An arginine on a strand of the Glycine cleavage T C-terminal barrel domain-containing protein was the most distinctive residue of the target site, lying between a hydrophobic patch and a strand that offered its backbone for hydrogen bonding. The binder was a 94-residue minibinder. All structures and outcomes below came from computational prediction rather than measurement, and real binding may differ.

Target sequence: MTCLTLDDPDAIALDRTPILDGETTVGYVTSAEYGYSVGRCIAYGYLPTEYTDPGTSLEIQYENERYAATVRETPLFDPDGDRL

Starting binder sequence: GPPHRFPIKRIEHKGSTILVLRLAPEIVELGEAANLRKPAPGRFTLSVYDLRPGRKADVRTAPPRPLAEILAAARRLGVRLDAEALAAVRRVAQ

Modelled complex:
Amino acid sequence: MTCLTLDDPDAIALDRTPILDGETTVGYVTSAEYGYSVGRCIAYGYLPTEYTDPGTSLEIQYENERYAATVRETPLFDPDGDRL
Amino acid sequence: GPPHRFPIKRIEHKGSTILVLRLAPEIVELGEAANLRKPAPGRFTLSVYDLRPGRKADVRTAPPRPLAEILAAARRLGVRLDAEALAAVRRVAQ
Repeated sequence: MTCLTLDDPDAIALDRTPILDGETTVGYVTSAEYGYSVGRCIAYGYLPTEYTDPGTSLEIQYENERYAATVRETPLFDPDGDRL
Repeated sequence: GPPHRFPIKRIEHKGSTILVLRLAPEIVELGEAANLRKPAPGRFTLSVYDLRPGRKADVRTAPPRPLAEILAAARRLGVRLDAEALAAVRRVAQ
């Protein structure tokens, strides 16, 4: 299970939507929630291990829109600098 | 054990109601997923995704249509909702 954040703070991710590398589906979202400590949506999903390094840039698709997402290590850092 | 299941979710986003749908198990095994959006009273869209890794990204979304037309389109696409998903869709349509 891999954690991603949406780059746009106003973007959302939905369960069972594809995670893309360019035009190729590489995984999918299993759950998503708004992360108040990071100020943006957090998506959890299944990805092959070659896509799981923190900082990896991918997209999550919803309808005909694509939303930039970044792979994060878990736990996420909280606002006071401690790891989550 | 039982198949991996996700909850049906109702989400409000940018003035639309969105339902993340649970599909029939045989459809889930094909790697498909769907959500429904109500962008306006009496108007619905359905999006169907192929989640299989290694495939070219593919989504099918129709312009907003009455619910009966969207459900007919789902049947033609082979998207079968379970009874809980159908009940949720009908509640949003009211």

At the start, binder Phe6, Ala33 and Leu51 surrounded that arginine, target Arg16. Binder Ile11, Ile18 and Val20 covered target Leu14, while binder Lys9 and Arg37 formed salt bridges with target Asp15 and Glu63, respectively. Each round made replacements in the best binder so far, termed the parent sequence.

In round 1, the Ala33Ser variant was compared with the parent sequence, and its predicted binding was judged far worse. Like alanine, the serine rested against target Arg16, and it added a hydrogen bond to that residue's backbone. However, neighbouring binder Glu32 lost its own bond to the Arg16 backbone, and binder Asn35 and Ser47 left target Tyr62 and Glu63. The new bond apparently brought no net benefit in this setting.

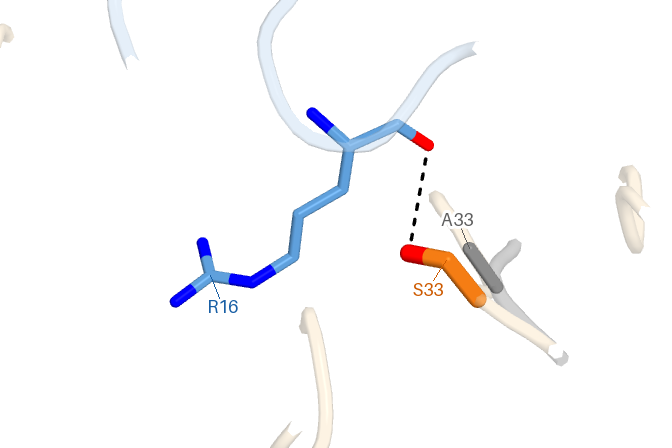
Ala33Ser beside target Arg16, with the old side chain in gray, the new one in orange and target residues in blue. Each close-up shows one of several predicted models, with close polar atoms joined by dashes; only those that persist from model to model count as bonds in the text.

For Glu32Asp, in round 2, predicted binding fell sharply. Glu32, on the binder's third strand, had hydrogen-bonded to the backbone of target Arg16, but the variant could not be placed reliably on the target. Aspartate keeps the charge but is shorter and less suited to strands, which may have unsettled this segment.

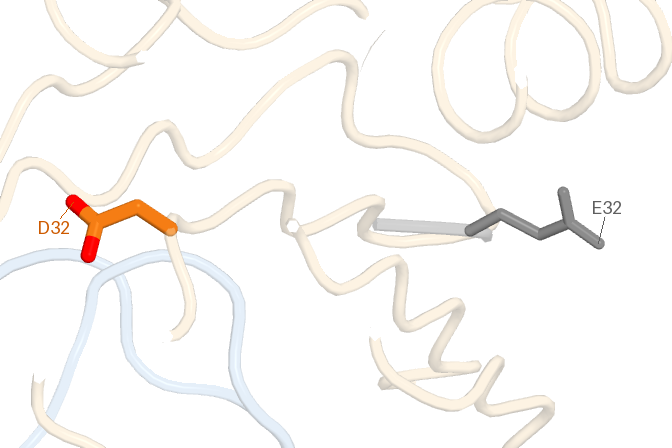
Glu32Asp laid onto the earlier design's pose, with no target residue close enough to be drawn.

When Ile11Leu and Ala33Gln were introduced in round 3, the modelled complex was much weaker. Leucine preserved the first strand's contact with target Leu14, and glutamine both touched and hydrogen-bonded to target Arg16. Binder Glu32 again lost its bond to Arg16, and Asn35 its contact with target Tyr62. The longer side chain at position 33 may have displaced the strand, although neither replacement was tested alone.

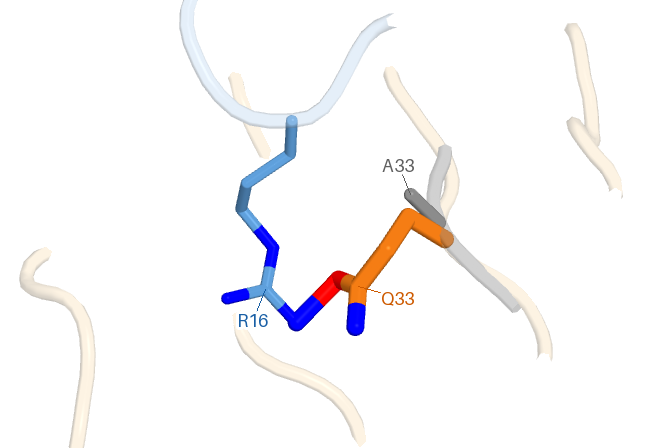
Ala33Gln beside target Arg16.

Round 4 compared the Ala33Asp and Ala57Met variant with the parent sequence, and its binding was predicted to be far worse. Binder Ala57 had sat in a loop against target Leu20 and Glu23, sharing a backbone hydrogen bond with the latter. No dependable binding arrangement emerged for the variant. Either a bulky methionine there or a carboxylate at the close approach to target Arg16 could have been responsible.

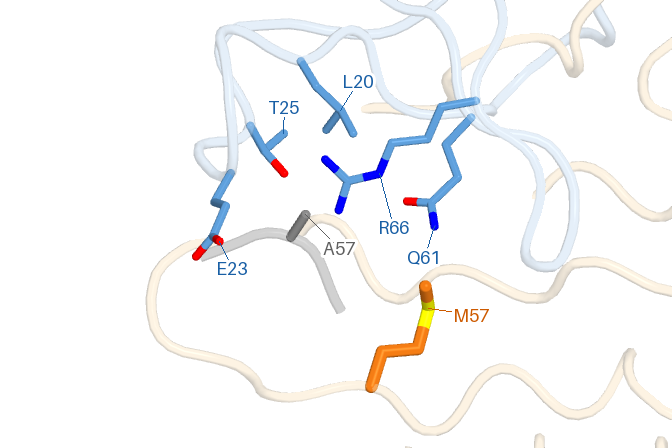
Ala57Met laid onto the earlier design's pose, near target Leu20, Glu23, Thr25, Gln61 and Arg66.

With Lys9Asp, in round 5, predicted binding went down. The lysine on the binder's first strand had lain against target Asp15 and formed a salt bridge with it, whereas aspartate made no lasting contact. Reversing the charge removed an attraction and probably added repulsion.

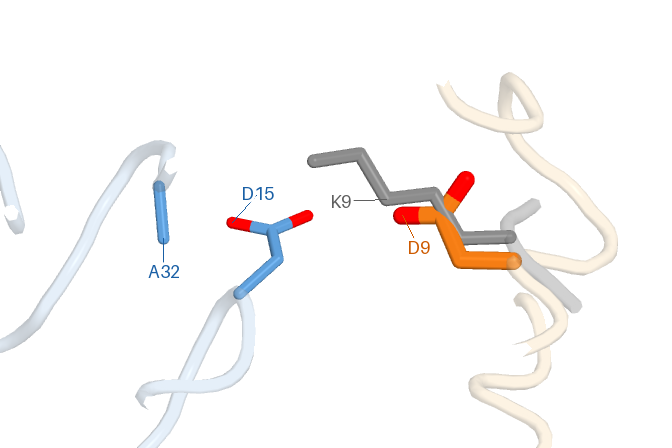
Lys9Asp with target Asp15 and Ala32.

When Tyr49Phe and Thr61Arg were introduced in round 6, the computed complex was weaker. Phenylalanine, on the fourth strand, still covered target Thr17 and Pro18, but it exchanged target Tyr62 for Gln61 and lacked the hydroxyl that had bonded to the backbone of target Glu63. In a binder loop, Arg61 settled against target Asn64, which threonine had only grazed, and elsewhere binder His13 gained a hydrogen bond to target Tyr62. The missing hydroxyl was a plausible cause, but the pairing left this unproven.

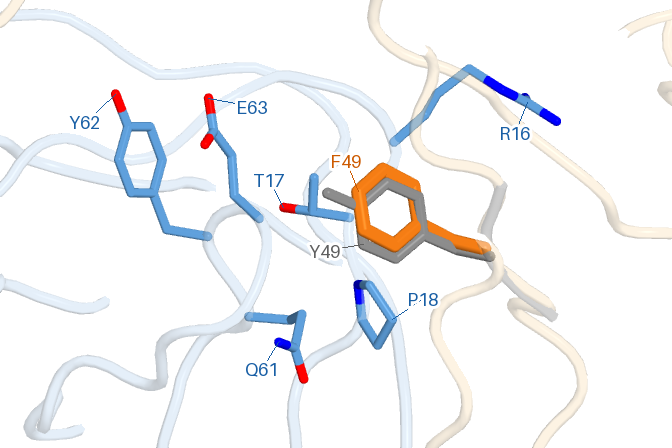
Tyr49Phe among target Arg16, Thr17, Pro18, Gln61, Tyr62 and Glu63.

In round 7, the variant carrying Arg37Gln and Arg52Met was judged far worse than the parent sequence in predicted binding. Glutamine on the third strand still reached target Glu63 but, being neutral, could not keep the salt bridge. Binder loop position 52 only brushed target Thr25 before and after. The lost charge pair therefore seemed the likelier explanation, though it was not isolated.

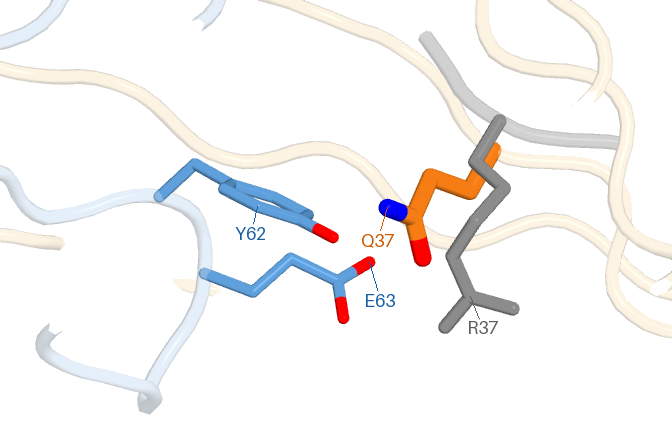
Arg37Gln near target Tyr62 and Glu63.

For His13Asn, in round 8, expected binding declined. Both side chains touched target Ile12 from the binder's first strand, while contact with target Glu63 shifted from binder Ser47 to Tyr49. The contacts offered no clear explanation, although the smaller amide may have covered the hydrophobic isoleucine less well than the ring.

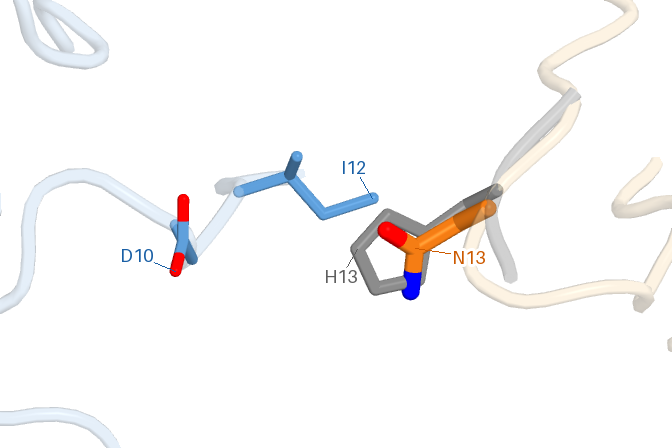
His13Asn near target Asp10 and Ile12.

When Thr45Ile was introduced in round 9, the predicted complex was tighter. Threonine on the fourth strand had hydrogen-bonded to target Glu63, which isoleucine scarcely touched, so the contacts did not account for the gain. Isoleucine is well suited to strands and may have steadied the binder's sheet, while an exposed hydrogen bond is often worth little because water competes for it. This variant became the parent sequence.

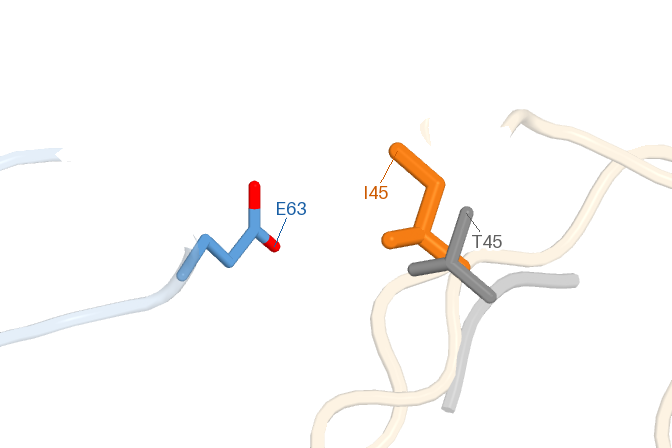
Thr45Ile beside target Glu63.

The Phe6Met variant of round 10 was compared with this new parent sequence, and its modelled binding was far worse. Phe6 had reached from a binder loop to lie against target Arg16, and with methionine the position of the binder became uncertain. A flat aromatic ring can stack on an arginine side chain, an interaction that flexible methionine presumably could not reproduce.

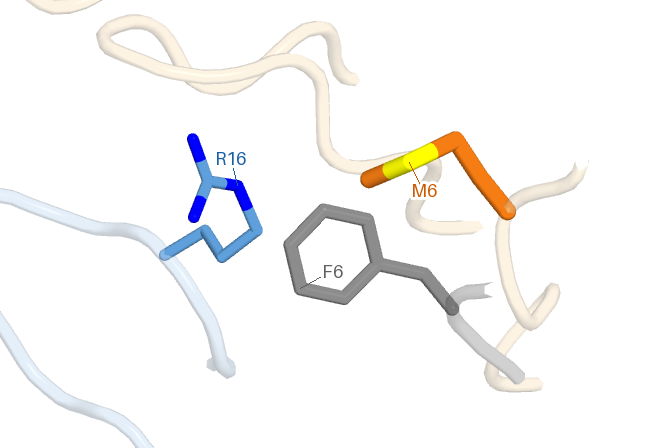
Phe6Met laid onto the earlier design's pose, beside target Arg16.

With Asn35Leu and Arg37Ile, in round 11, predicted binding dropped steeply. On the third strand, leucine kept the contact with target Tyr62 and added target Leu14, while isoleucine touched target Glu63 without a salt bridge. Binder Glu32, Ser47 and Val59 also lost contacts. As in round 7, removing Arg37 accompanied a large loss, suggesting that Glu63 preferred a positive partner, although the leucine may have contributed.

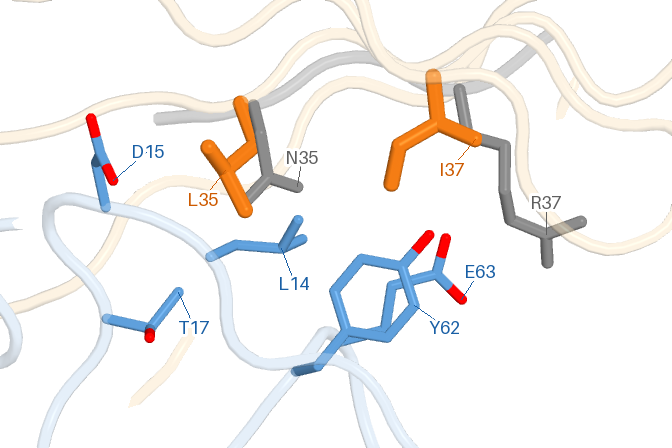
Asn35Leu and Arg37Ile near target Leu14, Asp15, Thr17, Tyr62 and Glu63.

When Glu32Tyr and Ala33Ser were introduced in round 12, the modelled complex was tighter. Tyrosine made no persistent target contact, giving up the bond to the backbone of target Arg16, while serine bonded to that backbone and stayed against the residue. The same serine had fared badly in round 1, with Glu32 and Thr45 present, so its effect appeared to depend on context. Tyrosine favors strands and may have helped position it, but was never tested alone. Both replacements entered the parent sequence.

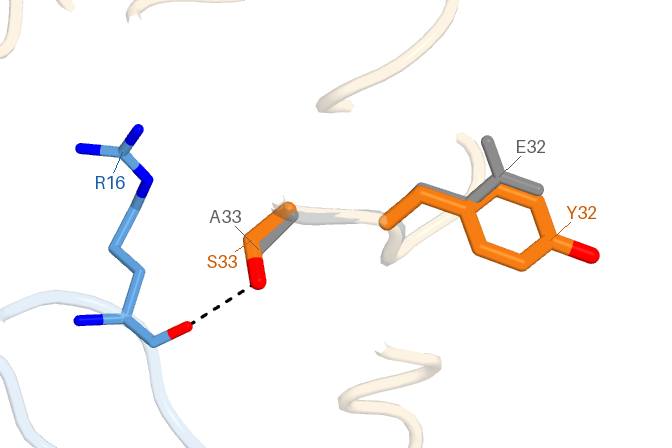
Glu32Tyr and Ala33Ser near target Arg16.

In round 13, the Ser33Glu variant was judged worse than the parent sequence in computed binding. Glutamate formed a salt bridge with target Arg16 but gave up the serine's bond to its backbone, and binder Asn35 lost touch with target Tyr62. Small size seemed to matter more at this position than complementary charge.

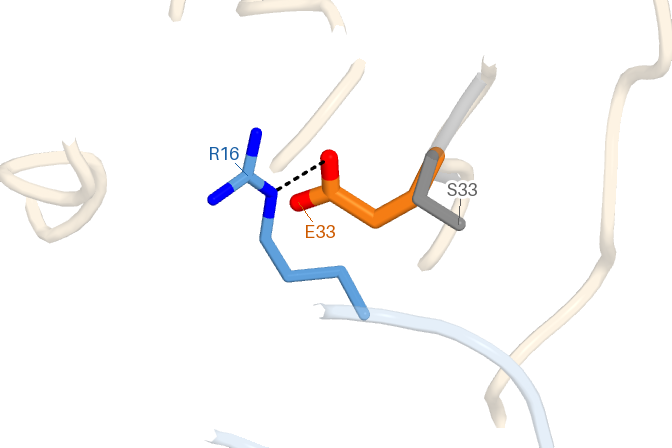
Ser33Glu beside target Arg16.

For Ile11Thr, in round 14, predicted binding stayed about level. By this stage binder Ile11 only skimmed target Leu14, and threonine did the same, which probably explained the tolerance. Binder Asn35 and Tyr49 lost contact with target Tyr62 at no evident cost. The parent sequence was retained.

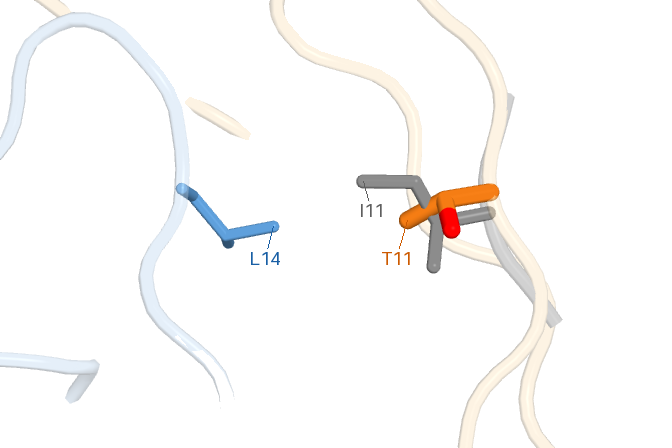
Ile11Thr beside target Leu14.

When Ser47Thr and Arg91Glu were introduced in round 15, the predicted complex was essentially no different. Threonine, another small hydroxyl-bearing residue, maintained the fourth strand's contact with target Glu63. Position 91, in the binder's third helix, had no regular contact with the target with either charge. Neither replacement was kept.

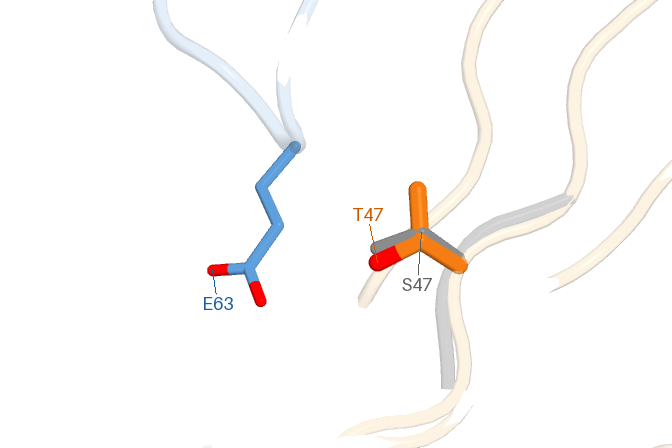
Ser47Thr beside target Glu63.

In round 16, the Ile11Val and Arg75Asp variant was compared with the parent sequence, and its expected binding was about equivalent. Valine sat more closely against target Leu14 than isoleucine had, without apparent benefit, and position 75, in the binder's second helix, made no stable target contact before or after. These replacements were not carried forward.

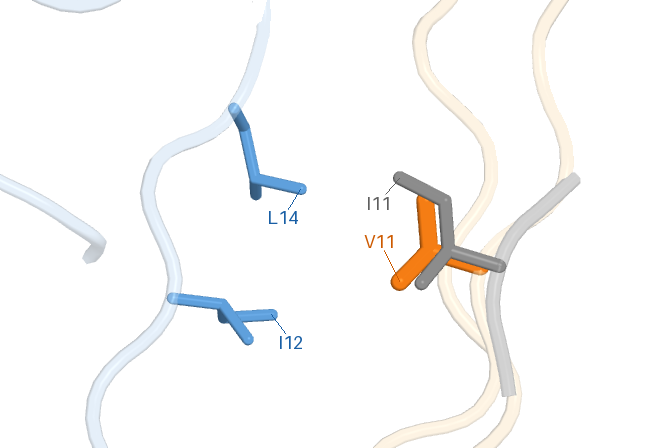
Ile11Val near target Ile12 and Leu14.

The best design overall was that of round 12, carrying Glu32Tyr, Ala33Ser and Thr45Ile. It was predicted to bind far better than the starting binder, with a confidently modelled interface.

Final binder sequence: GPPHRFPIKRIEHKGSTILVLRLAPEIVELGYSANLRKPAPGRFILSVYDLRPGRKADVRTAPPRPLAEILAAARRLGVRLDAEALAAVRRVAQ

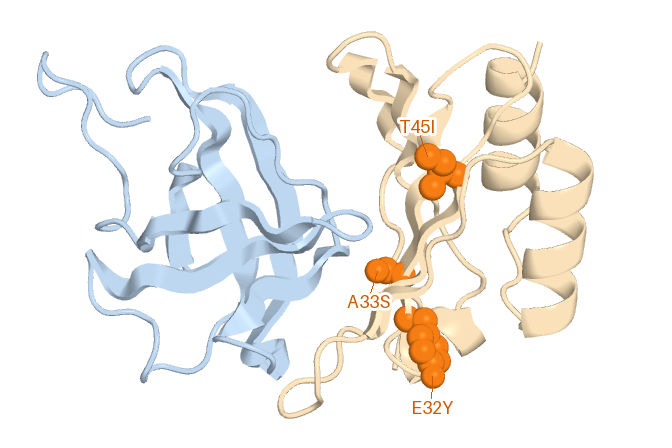
The final complex, with the target in pale blue, the binder in pale orange and side chains differing from the start as orange spheres.

Taken together, the predictions favored surrounding target Arg16 with an aromatic ring at binder position 6 and a small residue at 33, best of all serine in the company of Tyr32 and Ile45. They favored positive side chains at binder positions 9 and 37, opposite target Asp15 and Glu63, histidine over asparagine at 13 against target Ile12 and, less certainly, tyrosine at 49 to cover target Pro18 and bond to the Glu63 backbone. Binder Ile18 on target Leu14 and Tyr62, binder Leu51 on target Pro18 and Tyr28, and the backbone bonds from binder Gly54, Arg55 and Ala57 to target Thr25 and Glu23 were present in both the starting and final designs, but were not tested individually. Binder positions 11, 47, 75 and 91 showed some tolerance. The predictions argued against methionine at 6, aspartate at 32, long or acidic side chains at 33 and loss of either positive charge, and an added hydrogen bond or salt bridge was not by itself enough to improve a design.